Side-chain substitutions in a minibinder against a bacterial GIY-YIG domain protein

Target, a bacterial GIY-YIG domain-containing protein: MSWFLYLVQGKDSSLYTGITTDIQRRVKEHNQKKGAKALRGKLPVKLVYQEVFSDKISAAKREIEIKKLRREEKLELIGAVAQW

Starting minibinder, 93 residues: SPSYEITVSVPIPDPDESEAYRQLLSEIVDIAAEGGIPVRFILRPDASEEGLEAFVRKIRELAESLPDDPDGKRRLEELAARFAELWEEVAAQ

The predicted pose of the binder on its target:
């Protein structure tokens, strides 16, 4: 069962890392104030990075890795994959 | 065990517009994992035909890595073709 690692960016440019089985639903939940409390005052969020995994454990390990990154390192990850 | 990393070129990274790509990639990931080759995909917003061609080539190489699974090979090739069709439909907009 596929799991997704994702980063969203709030209107204040802060970055939030999560995992989910459904990115479309989860981003919608965040923007409807049904998601993470850490995003209060930072809506709307936009999806800026995503990875697809075959299982939750692999996605969760990746989540831990990314949450340990400094902001500048997260931006490098996003820029190395995203060409915008 | 380490996951095999594949960068995937998609024209648009928006969550609503990228859902179809995620569905196709999820099927590919499941087939590869069943064949003993766990992969992960990193989605890039890239509208280049070279990026699409590189992705299709990597999926065909993955399919060749499944020598004892002819159904898995066929499914991977079909999914690569569906991905290319979706990519072309979105890029034409």
């Amino acid at each position: 069962m596929s799991w997704f690692l994702y980063l969203v960016q709030g209107k204040d440019s802060s970055l939030y890392t999560g995992i989910t089985t459904d990115i479309q639903r989860r981003v919608k939940e965040h923007n409807q104030k049904k998601g993470a409390k850490a995003l209060r005052g930072k809506l709307p969020v936009k999806l800026v990075y995503q990875e697809v995994f075959s299982d939750k454990i692999s996605a969760a390990k990746r989540e831990i890795e990314i949450k340990k990154l400094r902001r500048e390192e997260k931006l490098e990850l996003i820029g190395a994959v995203a060409q915008w | 065990s380490p996951s095999y990393e594949i960068t995937v070129s998609v024209p648009i990274p928006d969550p609503d517009e990228s859902e179809a790509y995620r569905q196709l990639l999820s099927e590919i990931v499941d087939i590869a994992a069943e064949g003993g080759i766990p992969v992960r995909f990193i989605l890039r917003p890239d509208a280049s035909e070279e990026g699409l061609e590189a992705f299709v080539r990597k999926i065909r190489e993955l399919a060749e890595s499944l020598p004892d699974d002819p159904d898995g090979k066929r499914r991977l090739e079909e999914l690569a073709a569906r991905f290319a069709e979706l990519w072309e439909e979105v890029a034409a907009q």

The site lay along a β-strand of the target that included Y49, Q50, E51, V52 and F53. The binder's second strand paired with it through backbone hydrogen bonds, from binder F41 to target V52 and from binder L43 to target Q50. Alongside, the binder's first helix faced target S2, F4, I23, V52 and S54. All structures and binding outcomes described here were computed, and none was measured. Each design carried one substitution in the binder and was compared with the template, the best design up to that point, beginning with the starting sequence.

1. With I42→W, in the binder's second strand, the modelled interface deteriorated. Isoleucine had packed against target Y49 and E51, whereas tryptophan reached only E51. Elsewhere, binder P15, D16 and P45 lost their contacts with target L47, Q24 and A82, respectively. The bulky indole probably fitted poorly here and shifted the binder, and isoleucine was retained.

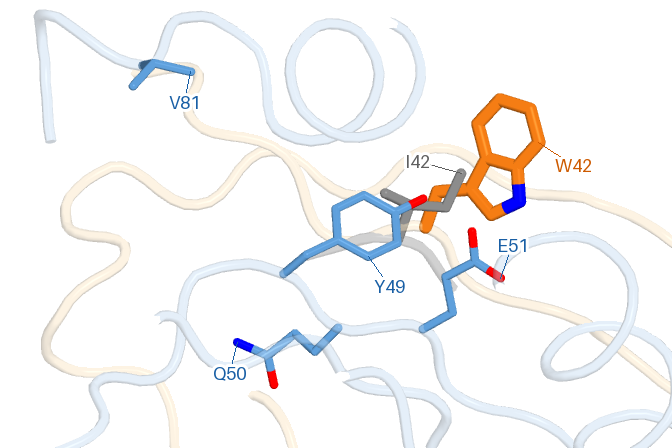
I42→W beside target Y49, Q50, E51 and V81, with the old side chain in gray, the new one in orange and the target's residues in blue. Each close-up shows one of several predicted models, with close polar atoms joined by dashes; the discussion ignores those that don't recur across predictions.

2. L25→W, in the first helix, was strongly disfavored by the calculation. Leucine had made a hydrophobic contact with target V52, but the tryptophan design could not be placed reliably on the target. A plausible reading is that the space between the helix and V52 could not hold a double ring. The template was unchanged.

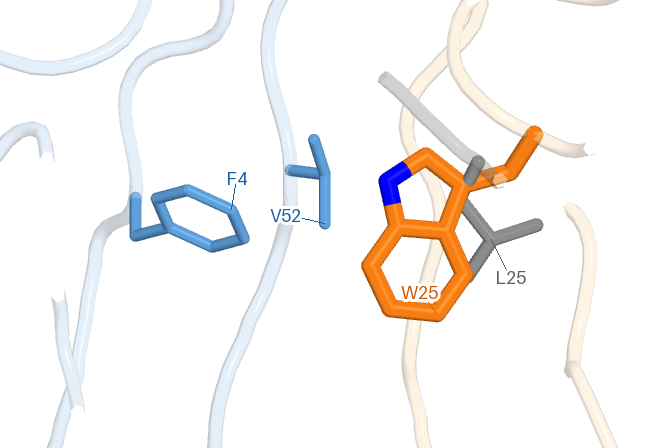
L25→W with target F4 and V52.

3. R22→K, also in the first helix, sent computed binding sharply down. Arginine had packed against target F4 and I23 while hydrogen bonding to Q50. Lysine keeps the positive charge but is shorter and lacks the flat guanidinium group, so charge alone seemed insufficient. No dependable binding geometry emerged to show which interaction had suffered, and arginine stayed.

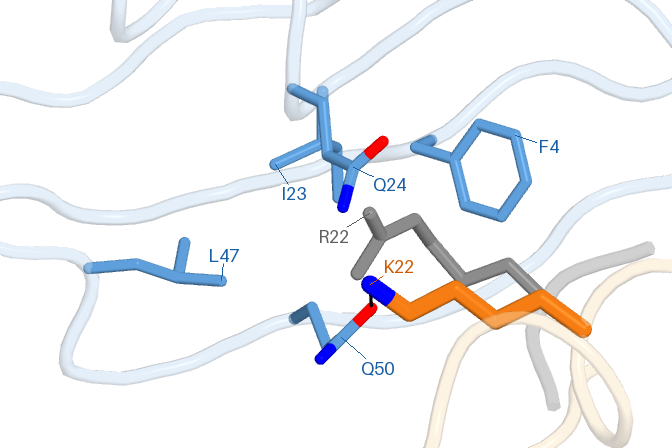
R22→K among target F4, I23, Q24, L47 and Q50.

4. R40→P, in the second strand, was predicted to destabilize the complex severely. Arginine had formed a salt bridge with target E51 and packed against F53, although it also lay near the like charge of target R62. The proline design had no trustworthy placement and was discarded. Besides removing those contacts, proline restricts the backbone and lacks an amide hydrogen, which may have distorted the strand next to its pairing with the target.

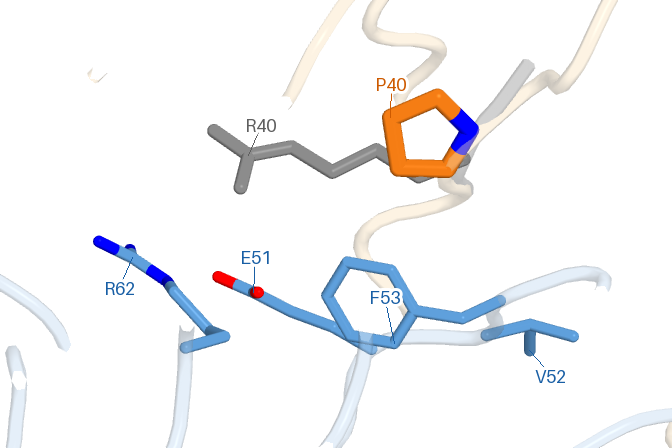
R40→P near target E51, V52, F53 and R62.

5. The I42→D design scored far below the template. Its position on the target was too uncertain for contacts to be assigned. Aspartate would have replaced the hydrophobic packing against target Y49 and E51 with a negative charge close to that glutamate, and it is also a poor strand former. Either effect could have contributed, and the substitution was dropped.

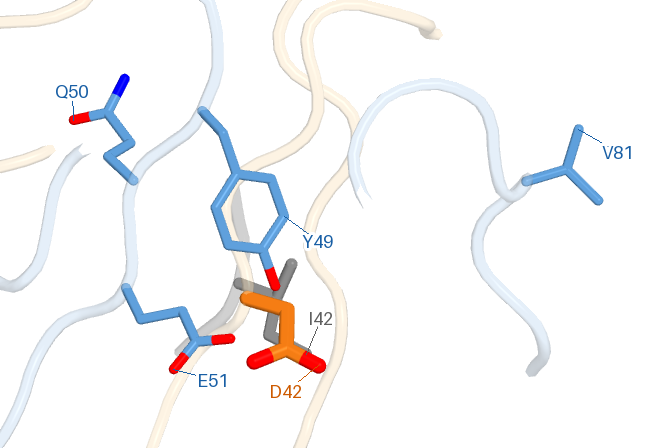
I42→D with target Y49, Q50, E51 and V81.

6. V29→D, in the first helix, caused a large deterioration of the modelled interface. Valine had rested against target S54, and with aspartate the calculation settled on no convincing arrangement. A carboxylate is costly to withdraw from water, which suggested that this partly covered position was better filled by a nonpolar group. Valine remained.

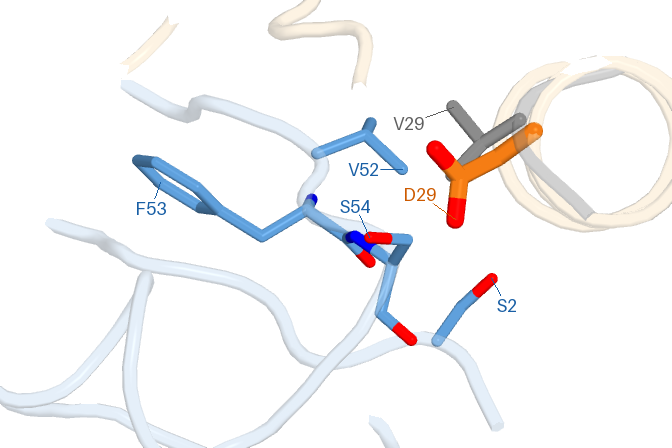
V29→D, with the variant laid onto the earlier design's pose, near target S2, V52, F53 and S54.

7. Computed binding fell steeply with R22→G. The design could not be docked with any certainty and was set aside. Glycine offers no side chain to cover target F4 and I23 or to hydrogen bond with Q50, and its flexibility tends to weaken a helix. Both losses were likely to matter.

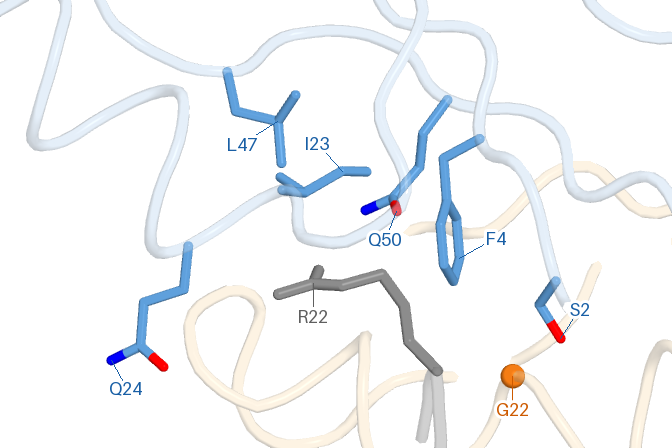
R22→G with target S2, F4, I23, Q24, L47 and Q50.

8. D16→E, in the loop before the first helix, was favored by the calculation. Aspartate had hydrogen bonded to target Q24, but glutamate, longer by one methylene group, made no persistent contact with the target. Binder P15 also lost its packing against target L47. These contacts did not explain the gain, though they implied that the bond to Q24 was dispensable. This design became the template.

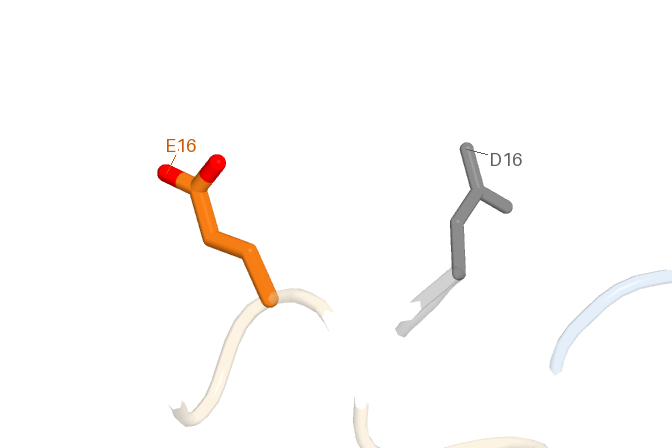
D16→E, with the old binder laid onto the new pose and no target residue close enough to be drawn.

9. R44→M, in the second strand, lowered computed binding. In the current template, arginine had no stable contact with the target. Methionine packed against target V81 and W84, and binder E19 gained a contact with target Q24, so the added contacts left the decline unexplained. Arginine, perhaps useful for its charge or its compatibility with solvent, was kept.

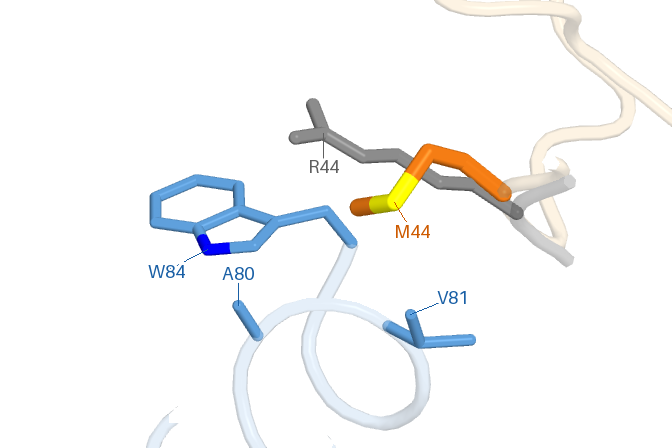
R44→M next to target A80, V81 and W84.

10. R22→S was predicted to destabilize the complex greatly. Serine still touched target F4 and hydrogen bonded to Q50, but it no longer reached I23. Binder E19 also moved away from the like charge of target D22, a relief that evidently did not compensate. A hydrogen bond to Q50 thus appeared inadequate without the reach and packing surface of arginine, and the template stood.

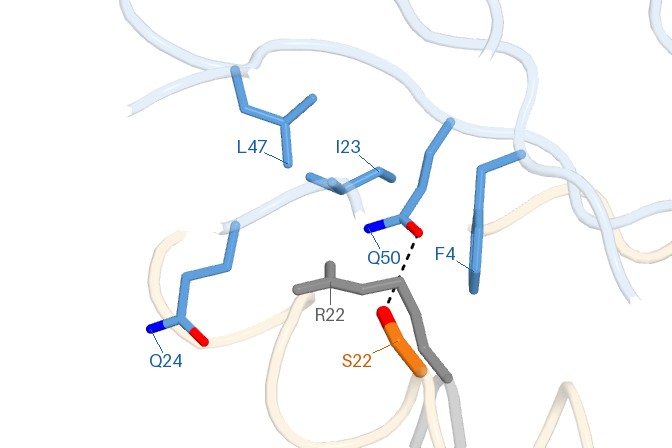
R22→S among target F4, I23, Q24, L47 and Q50.

11. The modelled interface deteriorated badly with F41→P, in the paired stretch of the second strand. Like phenylalanine, proline packed against target V52 and made a backbone hydrogen bond to it, and binder V29 gained a contact with V52 as well. The contacts therefore gave little warning of the result. Proline can accept a backbone hydrogen bond but cannot donate one, and it fills much less space than a phenyl ring, so both strand pairing and packing may have weakened. It was not adopted.

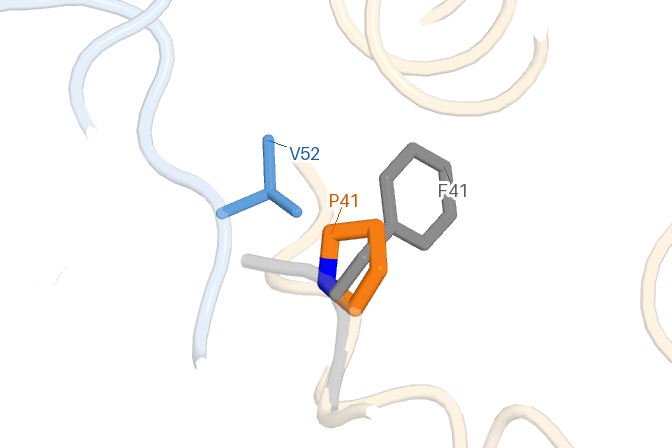
F41→P opposite target V52.

12. F41→Y scored far below the template. The packing and backbone hydrogen bond between phenylalanine and target V52 gave way to a complex with no well-defined geometry. Tyrosine differs only by a hydroxyl group, which suggested that the ring occupied a close-fitting, nonpolar space with no room or partner for a polar atom. Phenylalanine was retained.

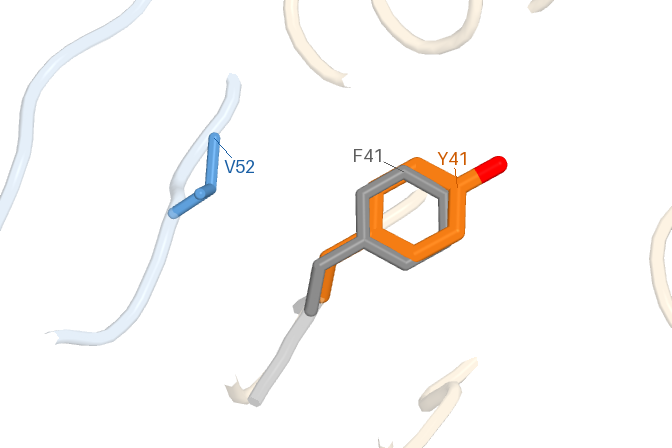
F41→Y opposite target V52.

13. With D30→Q, in the first helix, the modelled interface improved. Aspartate in the template had hydrogen bonded to target S2. Glutamine kept that bond, packed against target M1 and added a hydrogen bond to the backbone of target S54. Its longer, neutral side chain can both donate and accept hydrogen bonds, which probably let it bridge the two target loops. Binder P15 regained target L47 and binder V29 reached target V52, while binder S26 lost its bond to target S2. The new template carried both E16 and Q30.

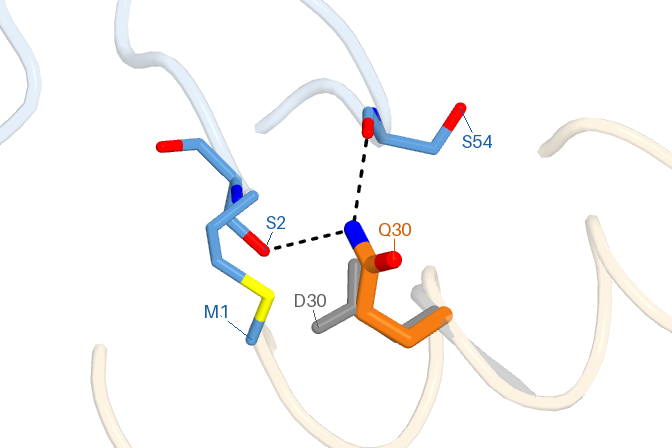
D30→Q with target M1, S2 and S54.

14. R40→T left computed binding essentially unchanged. Threonine kept the packing against target F53 but gave up the salt bridge and packing with E51. It also removed the positive charge near target R62, so a lost attraction and a lost repulsion may have roughly cancelled. Because threonine suits a β-strand, this result pointed to the backbone, more than the salt bridge, as the trouble with proline in design 4. The template kept arginine.

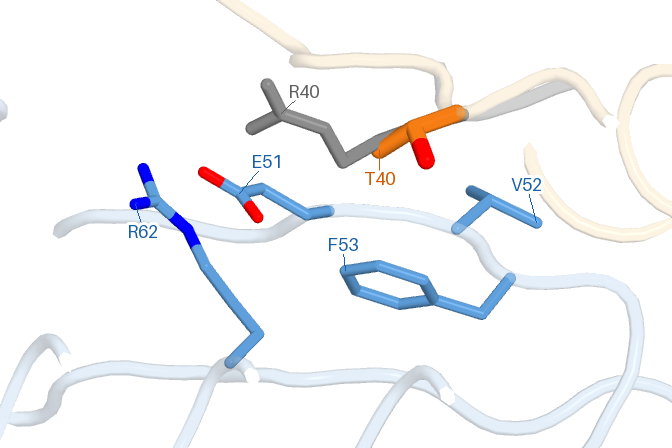
R40→T near target E51, V52, F53 and R62.

15. I42→F was disfavored by the calculation. As tryptophan had done, phenylalanine packed against target E51 but lost the contact that isoleucine made with Y49. A rigid aromatic ring apparently could not lie against both residues, and the substitution was not carried forward.

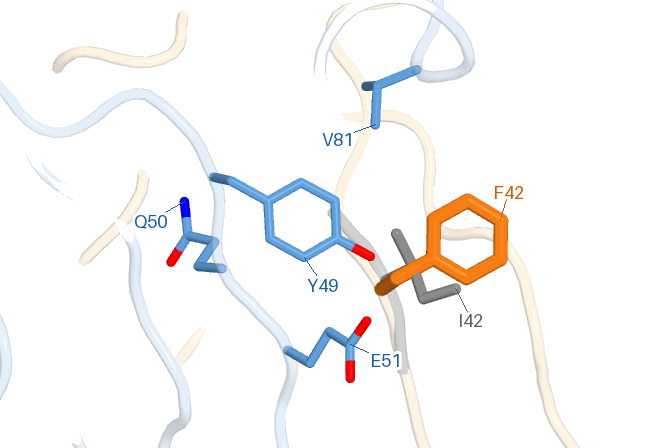
I42→F beside target Y49, Q50, E51 and V81.

16. I42→L was predicted to destabilize the complex. Leucine, an isomer of isoleucine, preserved the packing against both target Y49 and E51, so the contacts alone did not account for the difference. Isoleucine branches at its β-carbon, which favors an extended backbone, and none of the four replacements shared that feature. Shape and strand preference therefore seemed to count along with hydrophobicity, and isoleucine stayed.

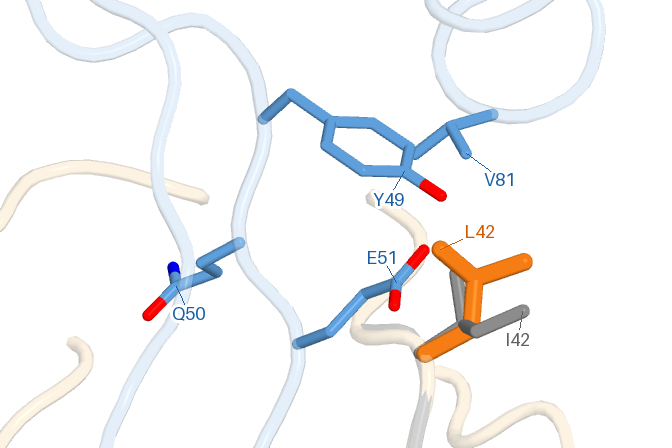
I42→L beside target Y49, Q50, E51 and V81.

17. R22→K, now made in the template containing E16 and Q30, scored below that template. The decline was smaller than in design 3, and this time the contacts could be read. Lysine reproduced the packing against target F4 and I23 and the hydrogen bond to Q50. Binder S26 recovered its bond to target S2, but binder P15 and L25 lost their packing against target L47 and V52. The shorter side chain may have met its partners only by shifting the helix, and arginine was again retained.

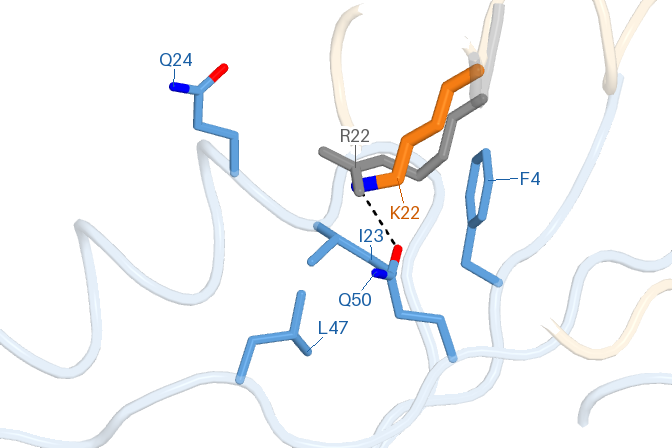
R22→K with target F4, I23, Q24, L47 and Q50.

18. Computed binding went up with E5→M, in a loop near the binder's N-terminus. Glutamate had made no lasting contact with the target, whereas methionine packed against target F53. A flexible, nonpolar side chain suits an aromatic surface, and this extension of the hydrophobic contact probably outweighed the loss of packing between binder P15 and target L47. M5 joined E16 and Q30 in the template.

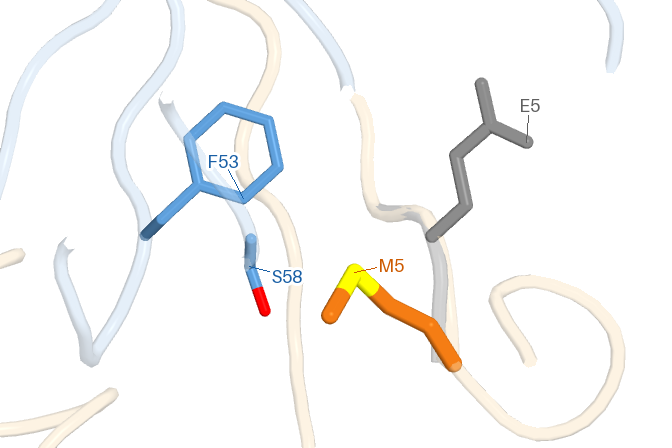
E5→M, with the old binder laid onto the new pose, near target F53 and S58.

19. F41→V was heavily disfavored by the calculation. Valine maintained the backbone hydrogen bond and packing with target V52, but binder L25 lost its contact with V52 and binder S18 lost a hydrogen bond to target Q50. Valine is a good strand former, so its small size was the likelier fault. Taken with proline and tyrosine, it suggested that the full, nonpolar phenyl ring helped hold the binder's helix against the target. The template was left as it was.

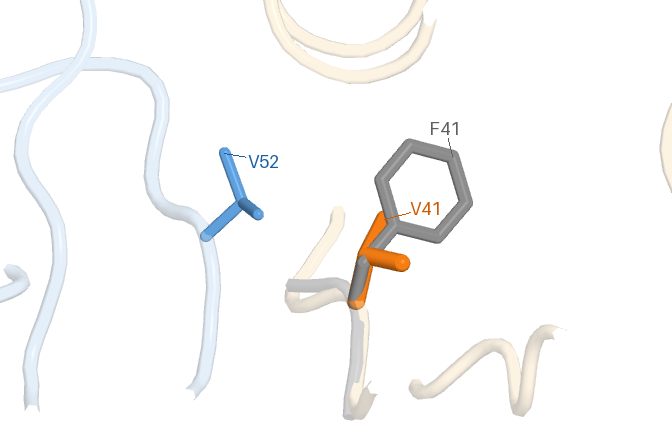
F41→V opposite target V52.

The best design overall was design 18, which combined E5→M, D16→E and D30→Q. It scored far above the starting minibinder, and its interface was predicted with confidence.

Final sequence: SPSYMITVSVPIPDPEESEAYRQLLSEIVQIAAEGGIPVRFILRPDASEEGLEAFVRKIRELAESLPDDPDGKRRLEELAARFAELWEEVAAQ

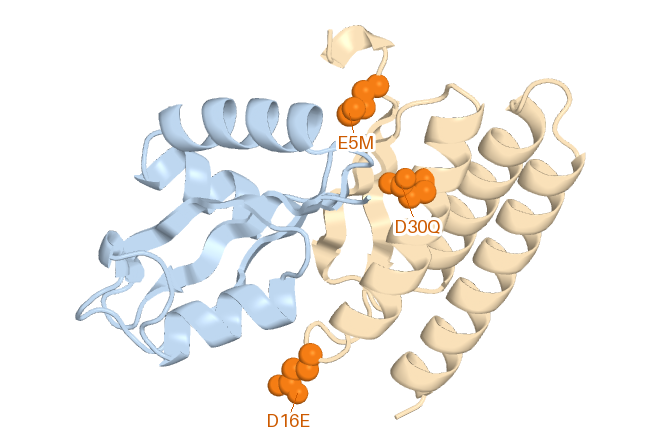
The whole final complex, with the target in pale blue, the binder in pale orange and the side chains that differ from the start as orange spheres.

The predictions favored a binder that paired a regular β-strand with target Q50 and V52 and laid a helix beside it. On the strand, they preferred phenylalanine at binder position 41 against target V52, and β-branched isoleucine at 42 across target Y49 and E51. Position 40 accepted arginine or threonine, both touching target F53, and did not need its salt bridge. On the helix, the calculation preferred arginine at 22 to span target F4, I23 and Q50, with leucine at 25 and valine at 29 supplying nonpolar packing around target V52 and S54.

The predicted gains came at the margins of this core: glutamine at binder position 30 linking target M1, S2 and S54, methionine at 5 against target F53, and glutamate at 16, for reasons the contacts did not reveal. The predictions argued against proline at 40 or 41, aspartate at 29 or 42, large rings at 25 or 42, a shorter side chain at 22, and methionine at 44. Even conservative substitutions at 22, 41 and 42 were disfavored, and keeping or adding contacts did not by itself ensure better computed binding.